# Side-chain swaps in a minibinder against a DJ-1 family protein

The binder covered a surface of a DJ-1 family protein from Eubacteriales made up of several loops rich in glycine and proline, an exposed stretch of helix and the ends of nearby strands. Nothing was tested at the bench, so all structures and effects on binding described here are computed predictions.

Target sequence: MIARMLFATGYEEVEALTVVDLLRRAGIDCRMVSVYDEDYAVGSHNITIKMDEKISEIGGDADAVILPGGMPGVTNLIASDKVKEIVTGQYNSGKLVAAVCAAPTALGSFGILKDKKATCYPGMEGQLNSREFLTDPVVTDGNVVTSRGMGTSIEFGLKIVELLKDKDTADDLAVKIVYR

Starting binder, 71 residues: MRYVGELSPEAREYLNQFLPEFPERLKENPGLSLEAARELEREHAREFAERIPEEFAEIYLSGELEEMMFQ

In silico complex, binder last:
Amino acid sequence: MIARMLFATGYEEVEALTVVDLLRRAGIDCRMVSVYDEDYAVGSHNITIKMDEKISEIGGDADAVILPGGMPGVTNLIASDKVKEIVTGQYNSGKLVAAVCAAPTALGSFGILKDKKATCYPGMEGQLNSREFLTDPVVTDGNVVTSRGMGTSIEFGLKIVELLKDKDTADDLAVKIVYR
Amino acid sequence: MRYVGELSPEAREYLNQFLPEFPERLKENPGLSLEAARELEREHAREFAERIPEEFAEIYLSGELEEMMFQ
Repeated sequence: MIARMLFATGYEEVEALTVVDLLRRAGIDCRMVSVYDEDYAVGSHNITIKMDEKISEIGGDADAVILPGGMPGVTNLIASDKVKEIVTGQYNSGKLVAAVCAAPTALGSFGILKDKKATCYPGMEGQLNSREFLTDPVVTDGNVVTSRGMGTSIEFGLKIVELLKDKDTADDLAVKIVYR
Repeated sequence: MRYVGELSPEAREYLNQFLPEFPERLKENPGLSLEAARELEREHAREFAERIPEEFAEIYLSGELEEMMFQ
């Protein structure tokens, strides 16, 4: 089982790493992918992380593709034709696509959310292009999961674990990380 | 610092015009460092402020929008 998180310069470090950490604790092979084919990605708060893969070298074999928030990170994701290709291909194959904070607006810009309920960072709903905007911490609609920001990142990651594994795995993980 | 959701409906309409312009600009400048990308965004914000009514332009010139949304 493979999950991929796409990292562009300016990603939100806590949103990204919270989800990577949770998926790896659940036994999911979550890979950190450089959108710029670099060995490292610089986050929006100047935390630099070593990447596992380069976007030019990956196929369409992921069970989930995940977009972290952060600015200019999300702007850079939207600007990448390769990101659009991968995310759109993932969505059209019926596999999980997930985005948090500002990143749901990237899904919106790719046309993925027009028939979906979704959420995003407060104030960005005008860029969401969803069928319906909700303010729930995590919104699941078919194969799309969206969440609101850094403060909802644990709940967002646990939902991805639930969808990829099962609810019991996600609930056990929540206890083990002292989520309350 | 003001929360983005507290903007008037009209101010939010200008924000909705502003936000889609960034990706097009960044496509012409791929692979910028964090600092260079942020400077380009500030330059774009200053240019956008010149195209909108003065009463809505302050948040693009003051850095408030960046603090509310882009951090």

Every swap was made in the binder. Each mutant was built on the running best, the highest-ranked design up to that point, and compared with it.

## The chain ends and helix 2

The first mutant was Tyr3→Ile/Met69→Phe. Tyr3, in the N-terminal loop, rested on the target's Pro122, and Met69, in helix 4, on the target's Met124. The pair ranked lower than the starting design. The mutant could not be placed on the target with confidence, so neither swap could be singled out as the cause.

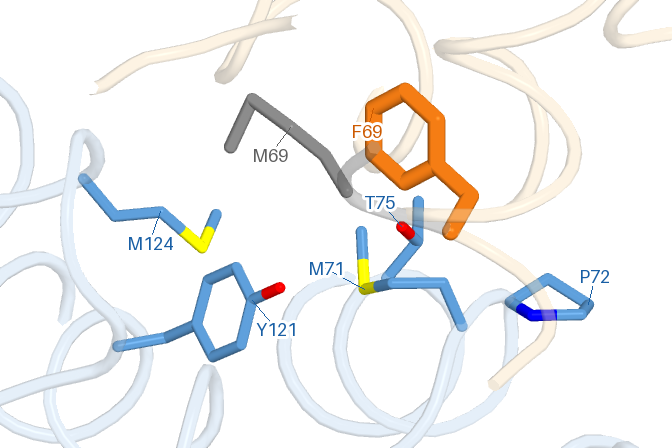
Met69→Phe overlaid on the earlier design's pose, with the old side chain in gray, the new one in orange and target residues, including Met71, Tyr121 and Met124, in blue. Here and below, any dashes link polar atoms that lie close in one sampled model; the text goes by what most predictions agree on, which may be fewer bonds.

Phe70→Ile changed a residue of the C-terminal loop that lay against the target's Met71. Predicted binding was essentially unchanged, and Phe70 stayed. Isoleucine gave up the methionine contact and only grazed the target's His45, which suggested that the ring contributed little in this design.

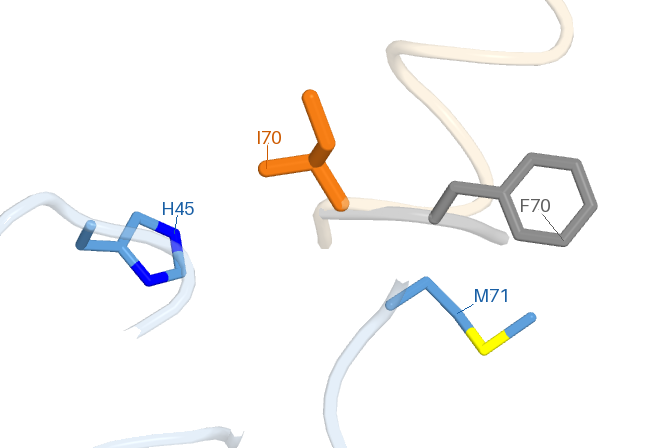
Phe70→Ile with the target's His45 and Met71.

Leu34→Ile altered a helix 2 side chain nestled among the target's Thr9, Val42, Ser44 and Pro72. The predicted effect was negative, and no reliable binding pose emerged. Isoleucine has the same volume as leucine but branches next to the backbone, a shape that may have suited both the pocket and the helix less well.

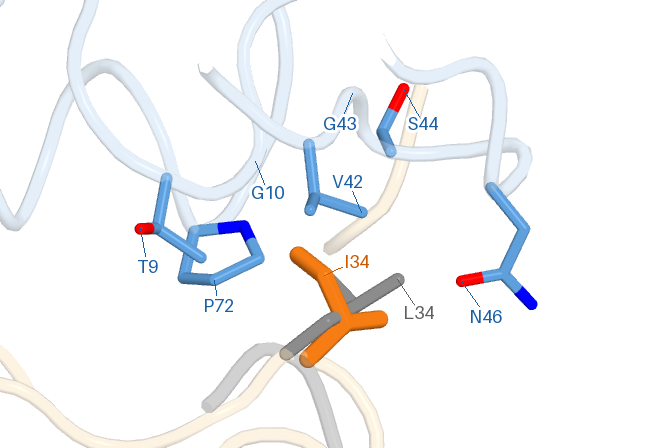
Leu34→Ile among the target's Thr9, Val42, Ser44 and Pro72.

Leu34→Val put a shorter side chain into the same pocket. This mutant also ranked lower, again with an uncertain pose. Valine shares isoleucine's early branch, so both results were consistent with a site that needed leucine's forked tip.

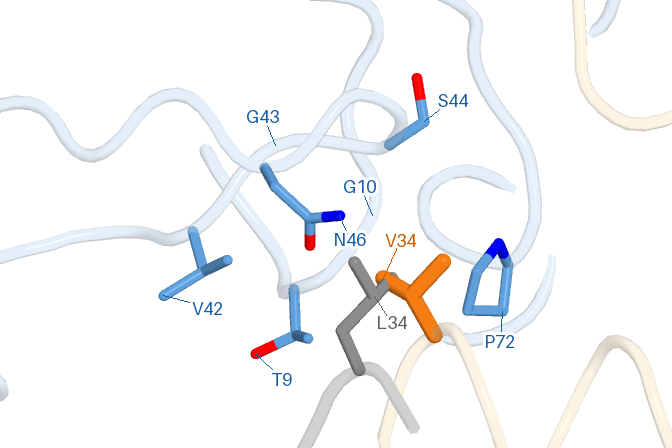
Leu34→Val among the target's Thr9, Val42, Ser44 and Pro72.

## Helices 1 and 4

Pro23→Val replaced a proline within helix 1 that sat against Thr75 and Ile78 on the target's exposed helix. Predicted affinity was much higher, and the mutant became the running best. Valine kept those contacts and added the target's Ala79. Elsewhere, the binder's Val4 gained the target's Tyr121, while Tyr3 and Arg38 stopped packing against the target's Pro122 and Pro72, respectively. Valine probably covered this largely nonpolar patch better, and it may also have steadied helix 1 by restoring the backbone NH that proline lacks.

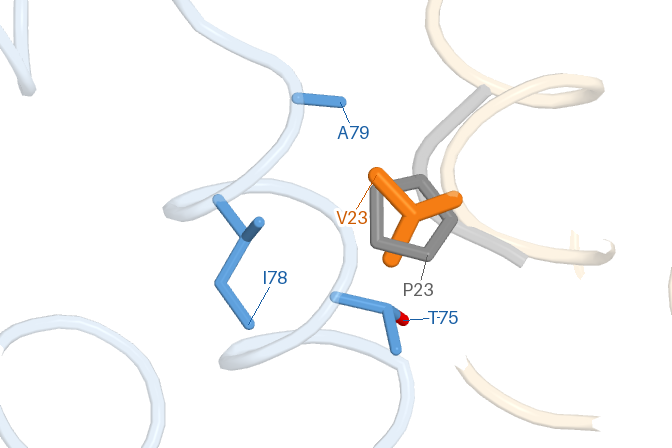
Pro23→Val facing the target's Thr75, Ile78 and Ala79.

Glu66→Ile changed a helix 4 residue that had no lasting contact with the target. The swap was expected to help and was carried forward. Isoleucine settled against the target's Met71, plausibly because a hydrocarbon side chain is a better partner for methionine than a carboxylate. The gain came even though the binder's Asn16 lost its packing on the target's Gly126 and a backbone hydrogen bond with Gln127.

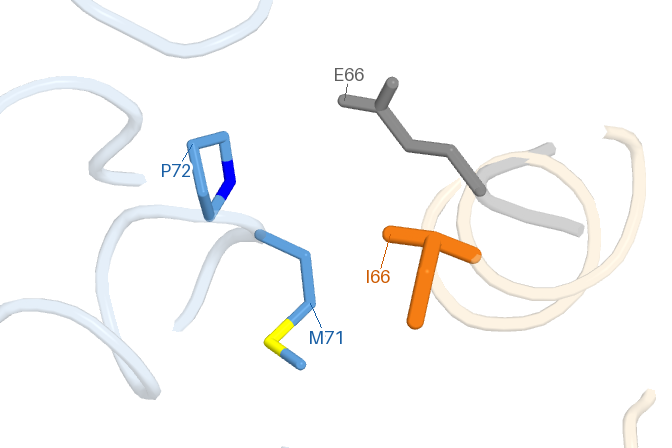
Glu66→Ile near the target's Met71 and Pro72.

## The loops and the rim of the interface

Ser33→Arg/Gln71→Met combined swaps in the loop before helix 2 and at the binder's C-terminus. The serine had brushed the target's Thr9, and the glutamine the target's His45. Predicted binding was sharply reduced. Arg33 formed a salt bridge with the target's Glu38, while the new terminal methionine found no stable partner. These contacts did not explain so large a drop, and it could not be assigned to either swap.

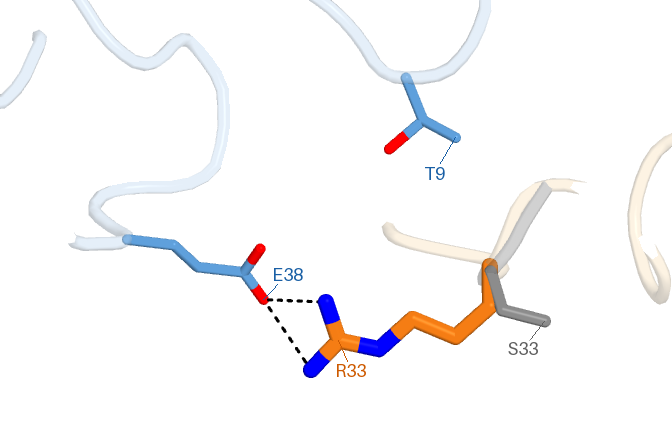
Ser33→Arg with the target's Thr9 and Glu38.

Val4→Leu lengthened a residue of the N-terminal loop that lay over the target's Gly123. The mutant ranked about level with the running best and was not adopted. Leucine reached on to the target's Met124, and the binder's Leu15 picked up the target's Gln127. However, the binder's Met69 and Phe70 lost Met124, and Ile66 lost the target's Met71. The gains and losses appeared to cancel.

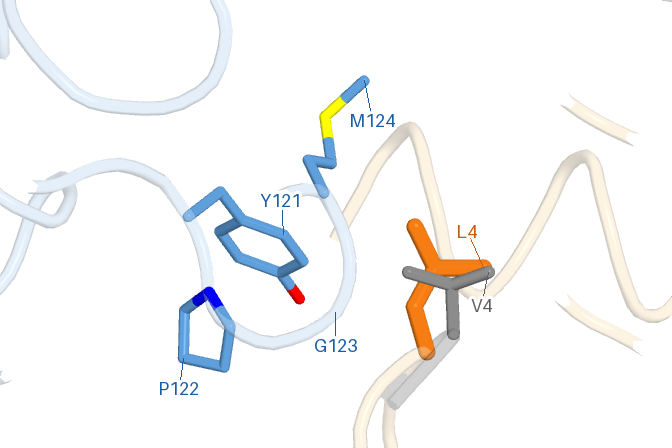
Val4→Leu beside the target loop from Tyr121 to Met124.

Lys27→Met removed a positive charge from helix 1, where the lysine leaned on the target's Ala79. The predicted effect was strongly negative, and the complex could no longer be modelled with confidence. In the starting design this lysine had also formed a salt bridge with the target's Asp81. Methionine offers a similarly long, flexible chain, so the missing charge was a possible cause, although that bridge was not a steady feature of the running best.

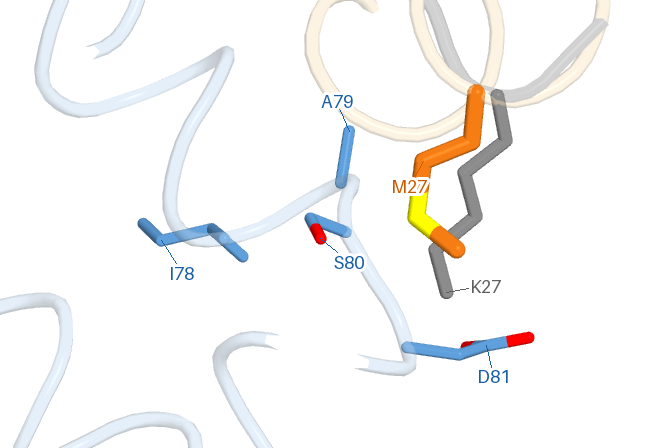
Lys27→Met overlaid on the earlier design's pose, near the target's Ile78, Ala79, Ser80 and Asp81.

Val4→Tyr placed an aromatic ring at the position over the target's Gly123. Predicted affinity was lower. Like leucine, tyrosine reached the target's Met124, while the binder's Met69 lost that residue and Ile66 lost the target's Met71. This time the binder's Tyr3 also came away from the target's Tyr121. The site seemed to accept a modestly larger aliphatic group, whereas a rigid ring may have crowded its neighbours.

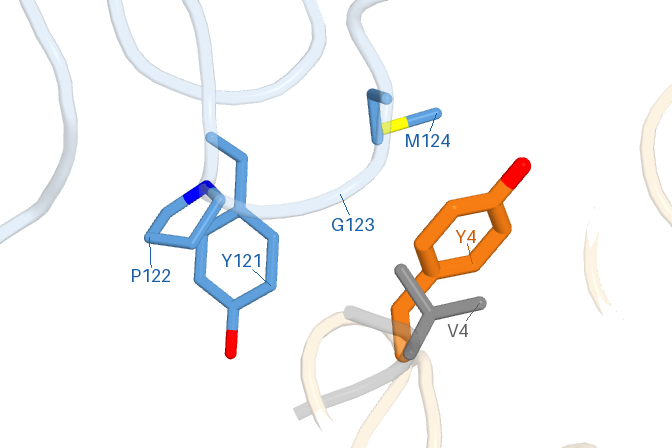
Val4→Tyr beside the target loop from Tyr121 to Met124.

## Helix 2 and the Pro72 loop of the target

Ala37→Leu enlarged a helix 2 residue that sat directly on the target's Pro72. The swap was expected to hurt. Leucine kept Pro72 and added the target's Thr9, and the binder's Gly5 gained a backbone hydrogen bond with the target's Pro122. Against this, Arg38 lost its hydrogen bond to the backbone of the target's Met71, Ile66 lost its packing on that residue, and Phe70 left the target's Ala102. The extra bulk probably kept helix 2 from seating as closely.

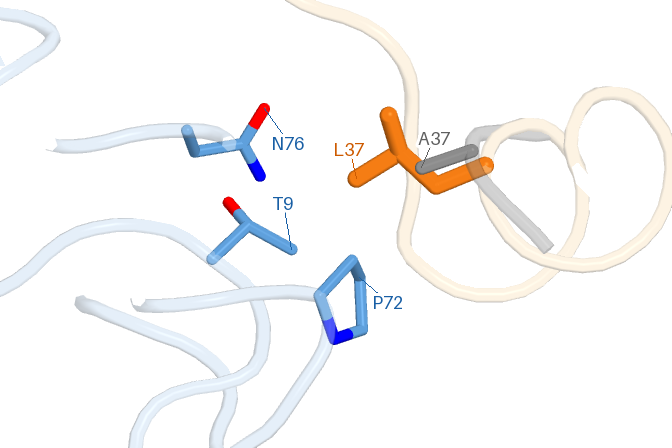
Ala37→Leu with the target's Thr9, Pro72 and Asn76.

Leu34→Val was tried again, now in the design carrying Val23 and Ile66, where leucine still touched the target's Thr9, Val42, Ser44 and Pro72. It ranked far lower. Valine held on to Ser44 alone. The binder's Arg38 lost its hydrogen bond to the target's Met71 backbone, Leu26 left the target's Asn76, and Tyr3 left the target's Tyr121. An underfilled pocket appeared to loosen the wider interface, in keeping with the earlier suggestion that leucine's shape mattered here.

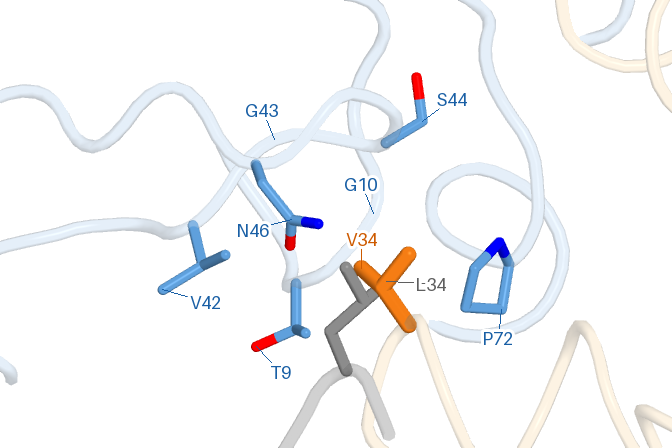
Leu34→Val in the later design, with the target's Thr9, Val42, Ser44 and Pro72.

## The N-terminal loop and helices 1 and 4

In Gly5→Ala/Phe22→Tyr, the loop glycine had only skimmed the target's Pro122 and Gly123, while the helix 1 phenylalanine rested on the target's Thr75. Predicted binding was improved, and both swaps entered the running best. Ala5 packed against Pro122, and Tyr22 spanned Thr75 and the target's Pro72, although the binder's Tyr3 and Phe70 lost the target's Tyr121 and Ala102, respectively. Methyl groups and aromatic rings both pack well on proline, so either swap could have contributed, but neither was tried alone.

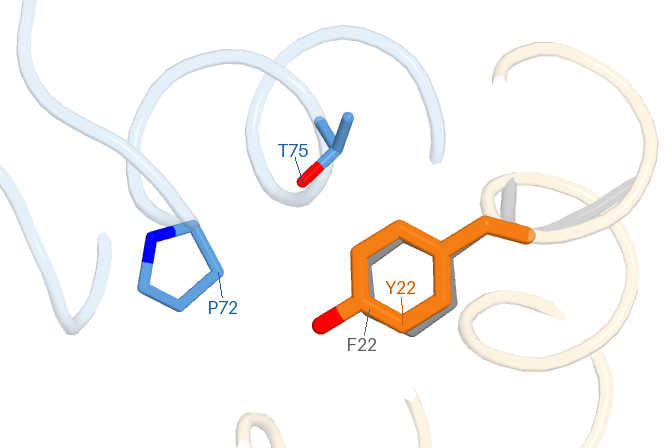
Phe22→Tyr with the target's Pro72 and Thr75.

Met69→Phe returned as a single swap, in a design where this helix 4 methionine made only a glancing contact with the target's Tyr121. The predicted effect was negative. The ring packed on the target's Met71 and the binder's Asn16 regained the target's Gly126, but Val4 lost Tyr121. A rigid ring may have fitted this crowded spot less well than flexible methionine. It could also have contributed to the first mutant's result, though the background differed.

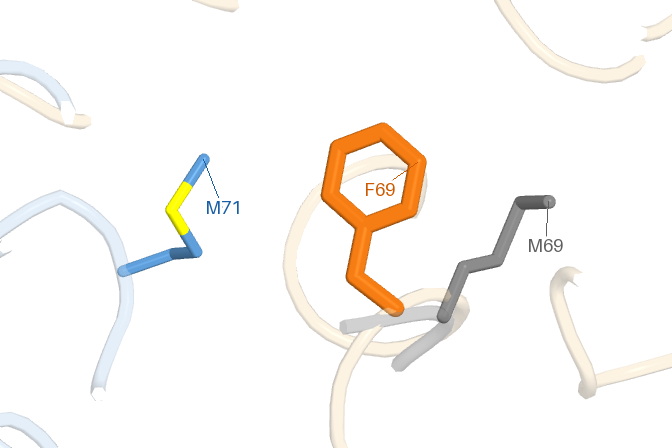
Met69→Phe next to the target's Met71.

Ala5→Glu introduced a charge where the alanine methyl met the target's Pro122. The mutant ranked lower. Glutamate still touched the proline, and the binder's Phe70 gained the target's Tyr121, so lost contacts were not the explanation. A carboxylate with no charged partner may have been costly beside this nonpolar ring.

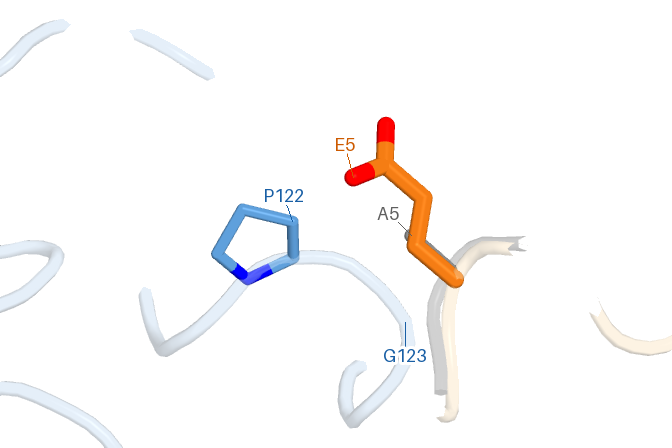
Ala5→Glu with the target's Pro122 and Gly123.

Arg12→Thr shortened a helix 1 residue that lay across the target's Gly123 and formed a salt bridge with its Glu125. Predicted binding was reduced. Threonine made no sustained contact with the target, and the binder's Val4 lost the target's Tyr121, although Asn16 gained packing on the target's Gln127. Threonine most likely lacked both the length and the charge to take arginine's place.

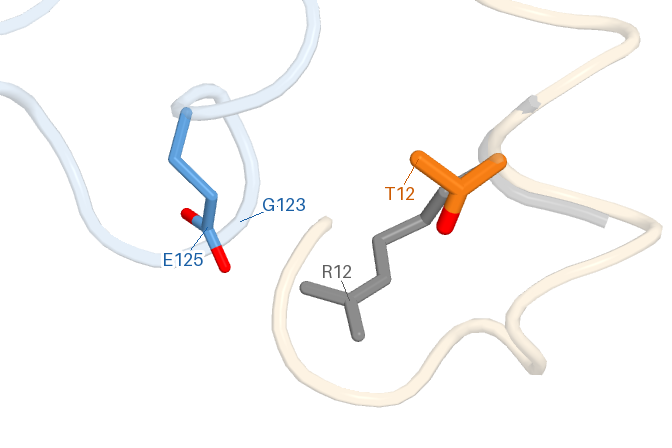
Arg12→Thr with the target's Gly123 and Glu125.

Ala5→Val put a branched, nonpolar group in place of the methyl on the target's Pro122. Predicted affinity was lower. Valine kept the proline contact, but the binder's Tyr22 lost the target's Pro72. Since a charged and a nonpolar replacement both ranked below alanine, limited room was the simplest shared explanation.

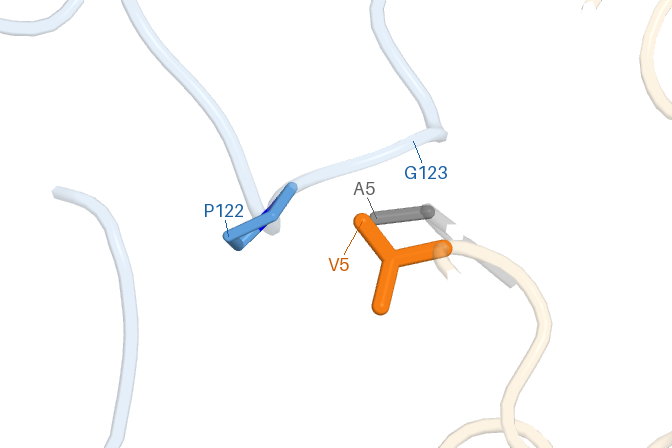
Ala5→Val with the target's Pro122 and Gly123.

## The interface as a whole

The best design overall carried Gly5→Ala/Phe22→Tyr/Pro23→Val/Glu66→Ile. It ranked far higher than the starting design, and its interface was predicted with confidence.

Final binder: MRYVAELSPEAREYLNQFLPEYVERLKENPGLSLEAARELEREHAREFAERIPEEFAEIYLSGELIEMMFQ

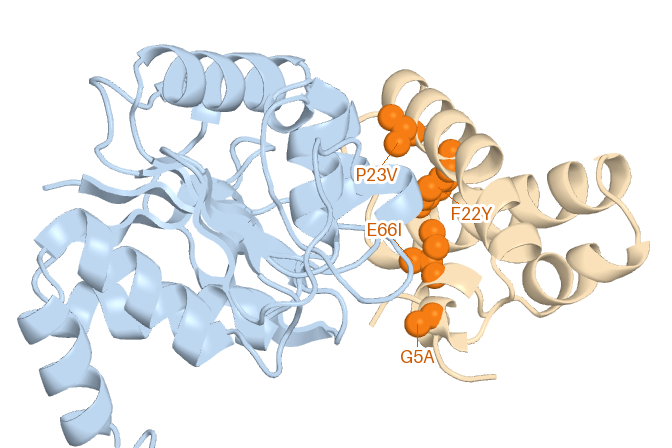
The final complex, with the target in pale blue, the binder in pale orange and the side chains that differ from the start as orange spheres.

The predictions favored closely fitted nonpolar side chains at the centre of the interface. The target pocket formed by Thr9, Val42, Ser44 and Pro72 was best served by the binder's Leu34, with a small Ala37 alongside and Arg38 hydrogen bonded to the target's Ser44 backbone. The target helix bearing Thr75, Ile78 and Ala79 strongly preferred valine to proline at binder position 23, flanked by Tyr22 and Leu26. The target's Met71 favored a hydrophobic partner at position 66, while its loop from Tyr121 to Gly123 suited valine or leucine at position 4 and alanine at position 5. Ala5 and Tyr22 were supported as improvements only as a pair.

At the rim, the predictions favored keeping long, positively charged side chains: Arg12 opposite the target's Glu125, and Lys27 over its Ala79 and near Asp81. They argued against early branching at position 34, extra bulk at 5 or 37, aromatic rings at 4 or 69, and the combination of Arg33 with a C-terminal methionine. A new contact was not enough by itself, since larger side chains that reached more of the target often did so at the expense of contacts elsewhere.